Biochemist: The target is ribonuclease P protein component 1 from Thermoproteota.

Target sequence: MKINKKNLIYHEIIGLYVCIVKHLDPSIEGKCGKILYETKNTIIIETNKGKATILKKGAIFEIKIDNERVVVLGDNLIGRPEDRIKKILK

Starting minibinder sequence: MTIKEFLRKILRELRRRQERKGVKDIEKVLSEAEILLKAILSMNLEEFPDGTTFSVVLPAPLKKDPSEHEPFAIPASKKELEKVKRDSQ

Predicted complex (target, then binder):
Amino acid sequence: MKINKKNLIYHEIIGLYVCIVKHLDPSIEGKCGKILYETKNTIIIETNKGKATILKKGAIFEIKIDNERVVVLGDNLIGRPEDRIKKILK
Amino acid sequence: MTIKEFLRKILRELRRRQERKGVKDIEKVLSEAEILLKAILSMNLEEFPDGTTFSVVLPAPLKKDPSEHEPFAIPASKKELEKVKRDSQ
């Protein structure tokens, strides 16, 4: 299934380009990179300075999908894709 | 257009969905929408092509079928956002 703004919350986000617009840890604000991997609580991105592990909680992500910039709360991306879809179905 | 007026556009869309889809806790969703809109306005919009669309993605609290779960994607053109930012100074 192709990722889009309609399924982003419950889809795998690995491979997408993300920027950290806001974060509880201000030192990582402005970091951008390709999402290499995600865990329940984090994403791992490849930045120009190496890999960074970013907590989803307290983040505002800007994710590039096609020619659109999709802005989402990291709190709404907590959990792995299969677990996020279970929350929606409840 | 002010930030307040832009948020009113979002509220109208949320209320339309509430009437059809039974969105719970509209106040929480509006609060998240305001946070995300403010984050977009904090970006350097000049870095993006003129045709760029920004979408605020918010979860729908209630879904019966994942194919019917359509996050609120409120598109805003770069031009609209620049106007909001300017009018809100």

Structural biologist: All the structures and binding outcomes we discuss are computed predictions, not measurements.

Biochemist: Can you tell me whether M43L+P75T+S88D improves the binder's affinity?

Structural biologist: Yes, predicted affinity improves greatly. In a binder loop, leucine 43 rests against target V21, as methionine did. Threonine 75, in the second strand, grazes target K5 and E68, where proline had no lasting contact. Position 88, in the third helix, stays off the interface. Binder G51 and T53 also gain backbone hydrogen bonds to target N67. This mutant alone can't apportion the credit, but it becomes the template, the best design so far, on which further substitutions are made.

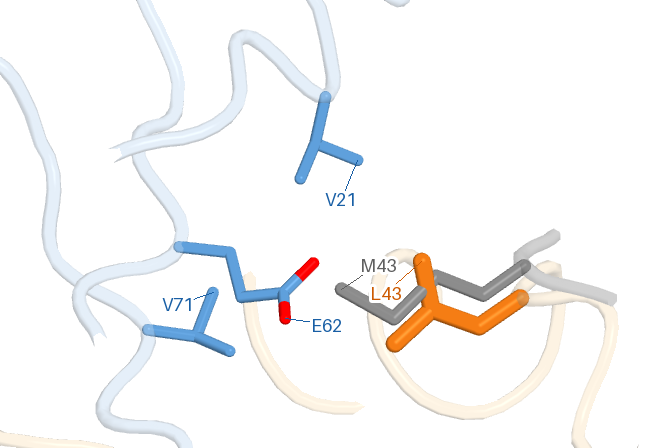
M43L near target V21, E62 and V71, with the old side chain gray, the new one orange and target residues blue. The close-ups each come from a single predicted structure, whose polar contacts are dashed; the text goes by what most predictions agree on, which may be fewer bonds.

Biochemist: What happens to binding if we go with E70Q?

Structural biologist: It is predicted to improve, so Q70 joins the template. The glutamate, in the binder's second strand, formed a salt bridge with target K6. Glutamine has no lasting contact, and binder P71 leaves that lysine too. These losses don't explain the gain, but they suggest a salt bridge isn't automatically an asset.

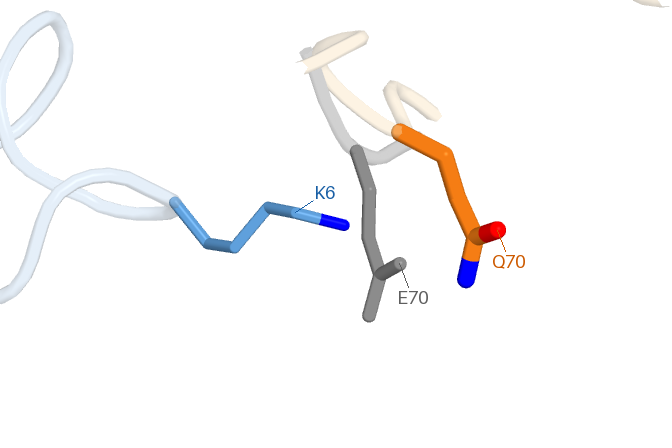
E70Q beside target K6.

Biochemist: Would D88S bind any differently from the template?

Structural biologist: Yes, more weakly in the prediction, so D88 stays. Neither residue holds a target contact, and binder V57 and P71 actually gain contacts with target I9 and K6, respectively. Reverting this position alone suggests that aspartate contributed to the earlier gain, though the contacts don't show how.

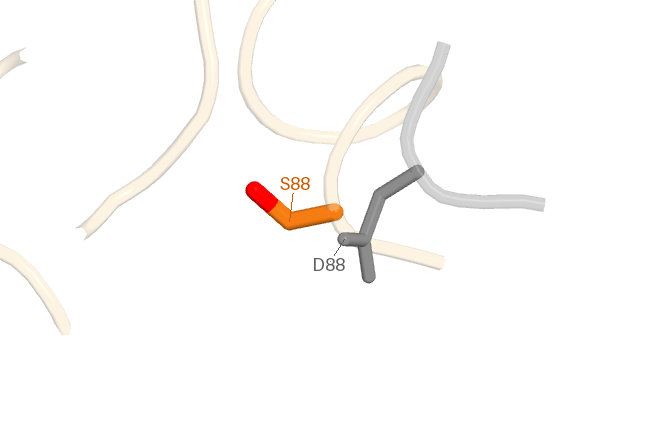
D88S, with no target residue near enough to draw.

Biochemist: Does F54V+P59L+P71E retain less affinity than the template?

Structural biologist: Yes, it is expected to retain less, and the template stands. In the binder's first strand, position 54 still meets target R69, and 59 still meets target I9 and N76. In the second, position 71 shifts from target Y10 to K6. Binder H69 gains hydrogen bonds to target K87, while binder L36 loses target V71. No single substitution can be blamed.

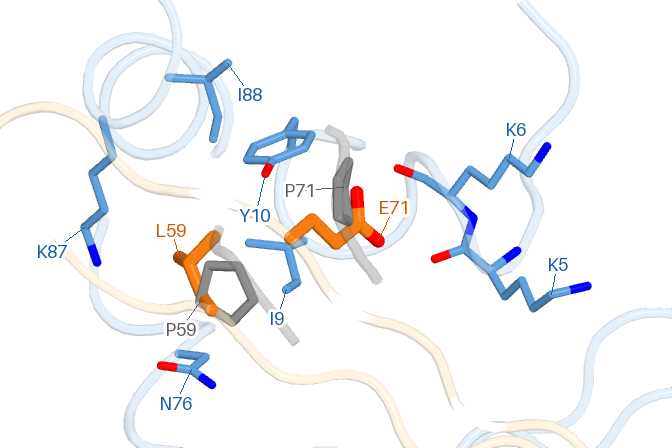
P59L and P71E among target K5, K6, I9, Y10, N76, K87 and I88.

Biochemist: Does P71V improve affinity?

Structural biologist: Yes, computed affinity rises, and V71 enters the template. Proline lay against target Y10. Valine keeps that contact, adds target K6 and hydrogen-bonds to it through the backbone. Replacing proline frees a backbone NH, and valine suits a strand while offering nonpolar surface to the tyrosine ring and lysine stem. Both may help.

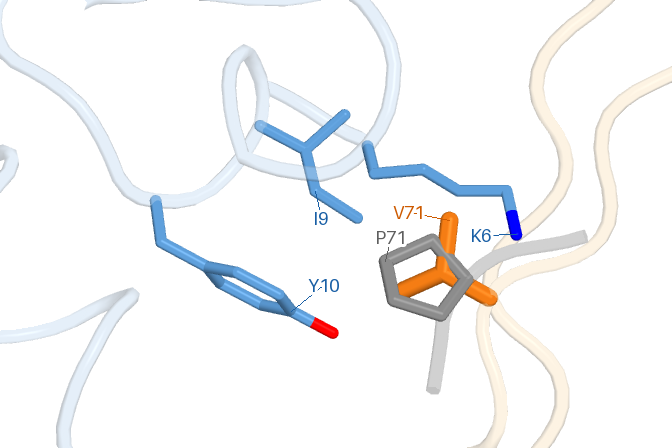
P71V beside target K6, I9 and Y10.

Biochemist: What happens with E68T in the binder?

Structural biologist: Very little; predicted binding is roughly unchanged. This loop position only brushes target K87 with either side chain, so its negative charge seems to add little. The template keeps glutamate.

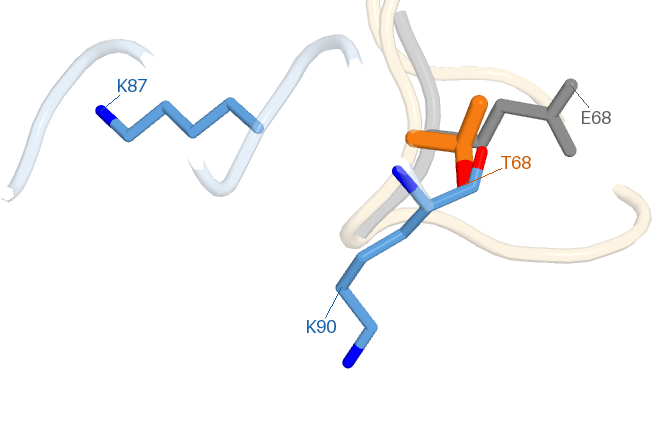
Binder E68T near target K87 and K90.

Biochemist: Would I35F change how tightly the binder holds the target?

Structural biologist: Yes, it is modelled to bind more weakly, so I35 stays. Isoleucine, in the second helix, just skims target I60, whereas phenylalanine presses against target K22, I60 and L73. Binder H69 also picks up target I88. The ring may be too bulky to let the helix sit comfortably; more contact needn't mean a better fit.

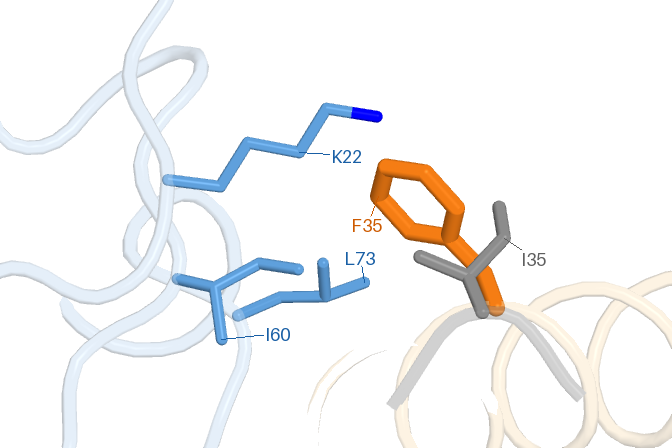
I35F beside target K22, I60 and L73.

Biochemist: Does the S55A mutant hold less affinity than the template?

Structural biologist: Yes, less is predicted, and we keep serine. Both residues pair the binder's first strand with the backbone of target R69 and V71, but serine also hydrogen-bonds to target E68. Alanine lacks the hydroxyl, and losing that polar contact probably accounts for the drop.

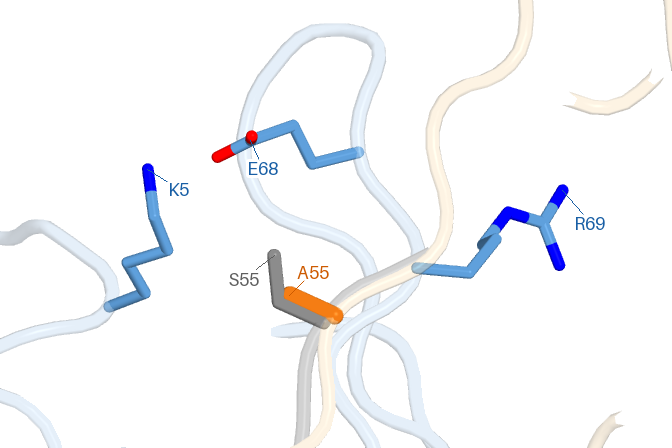
S55A near target K5, E68 and R69.

Biochemist: Tell me whether binder E68S improves affinity.

Structural biologist: No, predicted affinity is steady, and the template is unchanged. Like glutamate and threonine, serine makes only glancing contact with target K87. This looks like a tolerant spot on the rim of the interface.

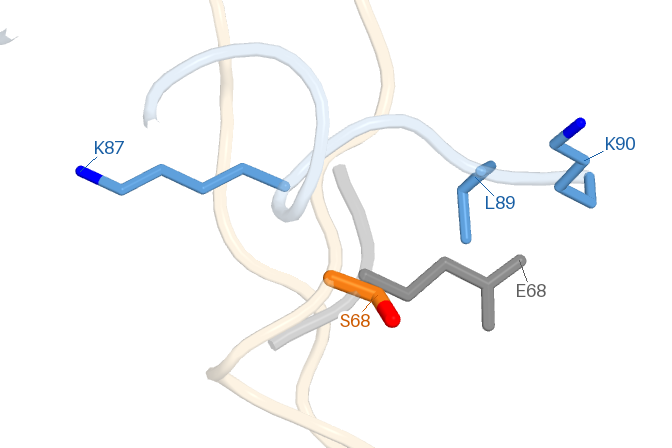
Binder E68S near target K87, L89 and K90.

Biochemist: What does F48R do to binding?

Structural biologist: Computed binding stays about level, so F48 remains. From its binder loop, phenylalanine lies against target E62 and R69. Arginine forms a salt bridge with that glutamate but brings its positive charge close to the target's arginine, which binder T52 now also contacts. Attraction and repulsion may roughly cancel.

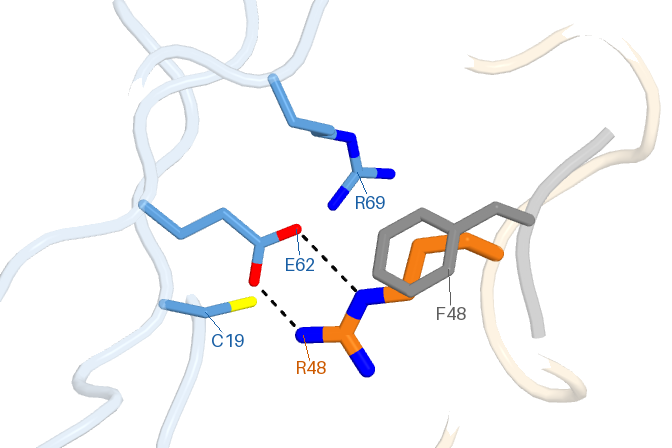
F48R beside target C19, E62 and R69.

Biochemist: Would the binder's V71D mutant bind differently from the template?

Structural biologist: Yes, far more weakly by prediction, so valine stays. Aspartate keeps a backbone bond to target K6 and contact with target Y10, even hydrogen-bonding to the tyrosine. But neither it nor binder A73 now nestles against the lysine. Despite gains elsewhere, including a bond from binder E32 to target N76, the site seems to prefer nonpolar contact, perhaps because stripping water from a carboxylate is costly.

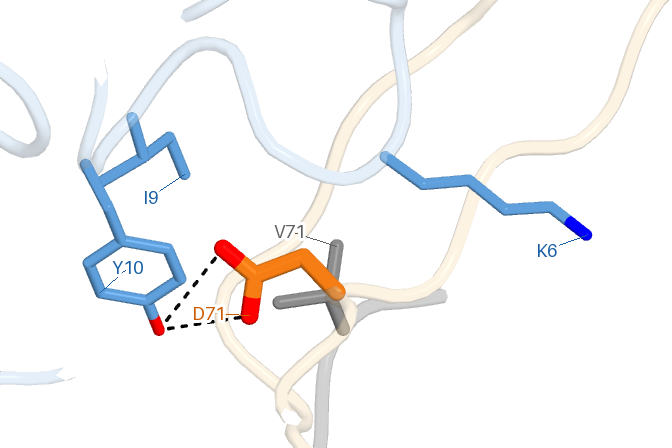
Binder V71D beside target K6, I9 and Y10.

Biochemist: Does N44M+F54V+V71E retain less affinity than the template?

Structural biologist: Yes, far less is predicted, and none of these is kept. Binder loop position 44 has no lasting target contact either way. Valine 54 only grazes target R69 and V71, where phenylalanine sat against the arginine. Glutamate 71 still touches target K6 but loses the backbone bond and target Y10. That echoes the trouble with aspartate, though the effects can't be separated.

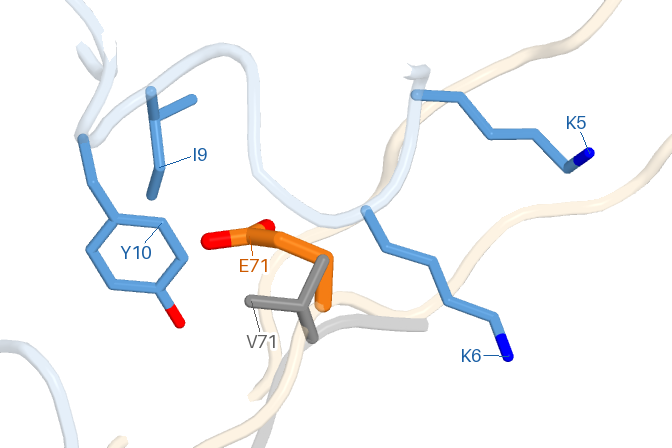
Binder V71E near target K5, K6, I9 and Y10.

Biochemist: Does F54D improve the binder's affinity?

Structural biologist: No, predicted affinity drops sharply, and F54 stays. The mutant can't be placed reliably on the target, so its contacts are unknown. Aspartate might look like a partner for target R69, but the lost ring probably supplied packing that a short, charged side chain can't replace.

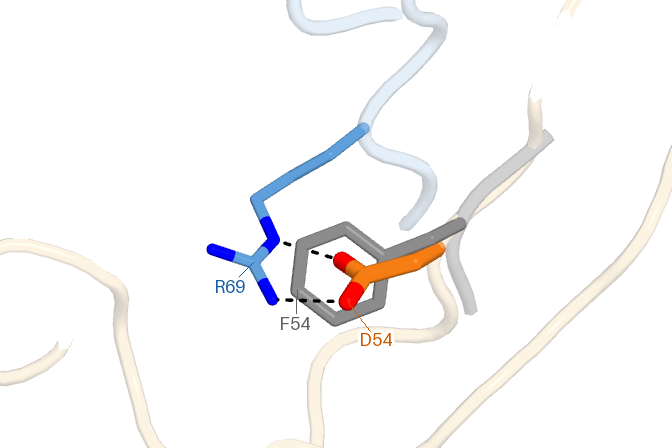
F54D with target R69.

Biochemist: What happens if we go with V56S?

Structural biologist: Modelled binding gets much weaker, so we keep valine. Either side chain in this first-strand position scarcely reaches target V71, yet binder L36 loses target I60 and binder A73 loses target K6. I'd infer that valine supports the binder's own fold, holding other residues in place.

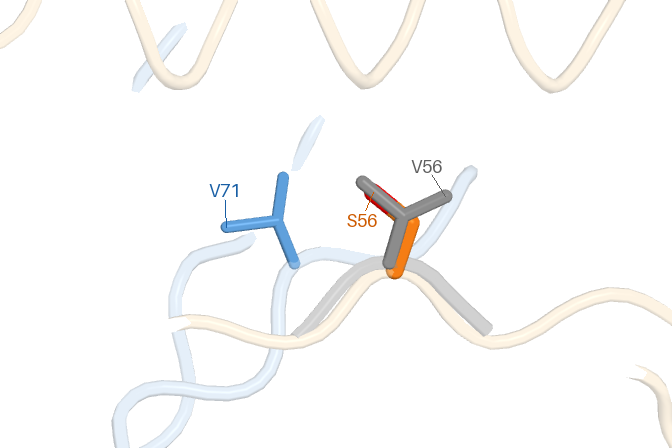
V56S near target V71.

Biochemist: Would S55N bind any differently from the template?

Structural biologist: No, essentially no differently in the prediction, so S55 remains. Asparagine preserves the strand pairing. It trades the bond to target E68 for bonds to target K5 and the R69 backbone, and leans on target V70. Binder T75 also bonds to that lysine. Unlike alanine, asparagine seems to make up for the missing hydroxyl.

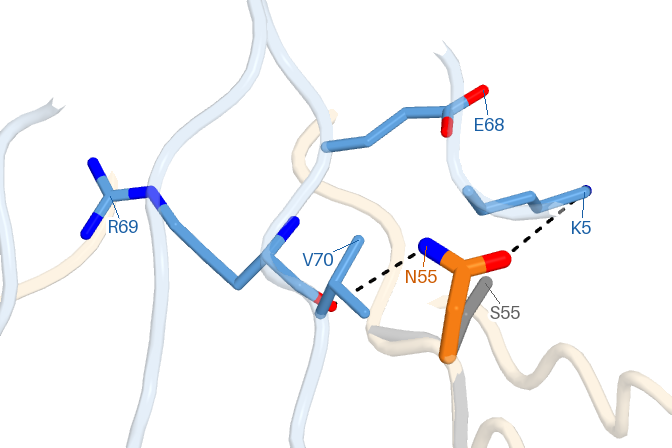
S55N among target K5, E68, R69 and V70.

Biochemist: Does F54Y keep less affinity than the template?

Structural biologist: Yes, it is expected to keep less, and it isn't adopted. Tyrosine still lies against target R69, but binder F48 loses target E62. The added hydroxyl may disturb neighboring packing, so an aromatic ring alone seems insufficient.

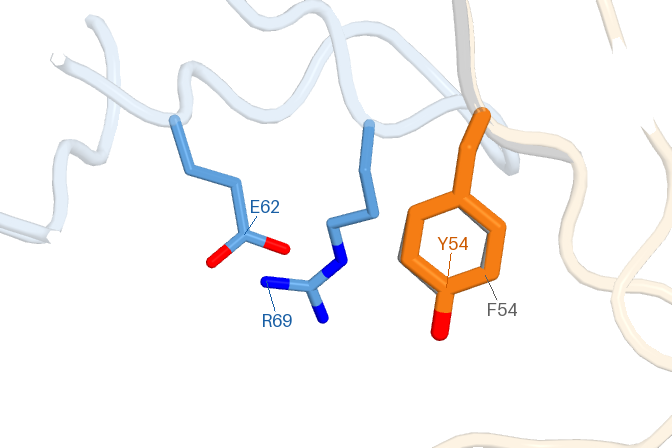
F54Y beside target E62 and R69.

Biochemist: Can you say whether E32N improves affinity?

Structural biologist: Computed affinity holds steady, and E32 stays. Both residues reach target L73 from the second helix, although binder L36 loses target V71 in the mutant. The charge here appears dispensable.

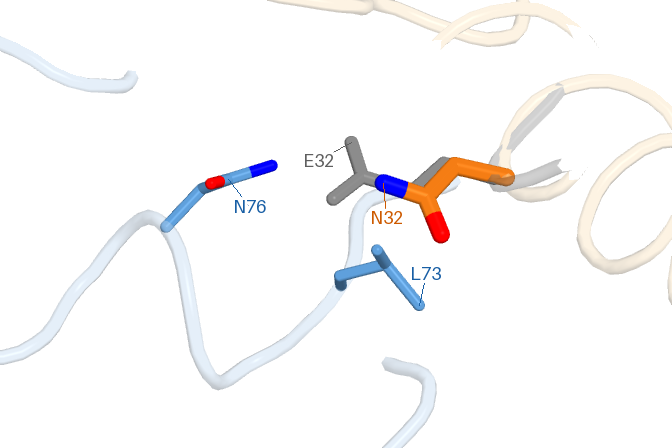
E32N near target L73 and N76.

Biochemist: What happens to binding with L43G?

Structural biologist: It is predicted to weaken, so leucine stays. Glycine has no side chain to cover target V21, and that contact disappears. Losing this hydrophobic patch, and perhaps loosening the loop, would explain the drop.

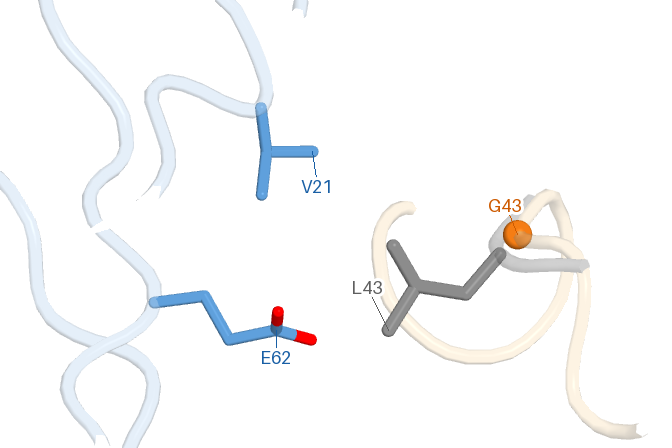
L43G near target V21 and E62.

Biochemist: Which design comes out best overall?

Structural biologist: The template carrying M43L+E70Q+P71V+P75T+S88D, which is predicted to bind far better than the start, with a confidently modelled interface.

Its sequence: MTIKEFLRKILRELRRRQERKGVKDIEKVLSEAEILLKAILSLNLEEFPDGTTFSVVLPAPLKKDPSEHQVFAITASKKELEKVKRDDQ

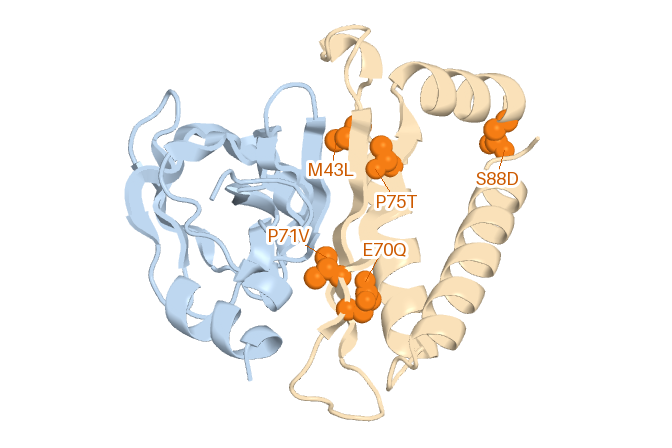
The whole final complex, with the target pale blue, the binder pale orange and side chains that differ from the start as orange spheres.

Biochemist: What does this target want from a binder?

Structural biologist: The predictions favor a strand that pairs with the target's backbone, binder T53, S55 and V57 bonding along target N67, R69 and V71. Beside it, nonpolar binder L36, A39, I40 and L43 cover the patch around target V21, I60, V71 and L73, while binder P59 meets target I9 and N76.

In the binder, they favor phenylalanine at 54 against target R69, a hydrogen-bonding serine or asparagine at 55, valine at 56, and valine at 71 against target K6 and Y10. They also prefer glutamine at 70 and aspartate at 88, for reasons the contacts leave open. Binder positions 32, 48 and 68 tolerate the substitutions tried.

They disfavor a bulky ring at 35, glycine at 43, tyrosine at 54 and alanine at 55. The largest predicted losses from single substitutions come with serine at 56 and aspartate at 54 or 71, even though both of those latter positions face a positively charged target residue.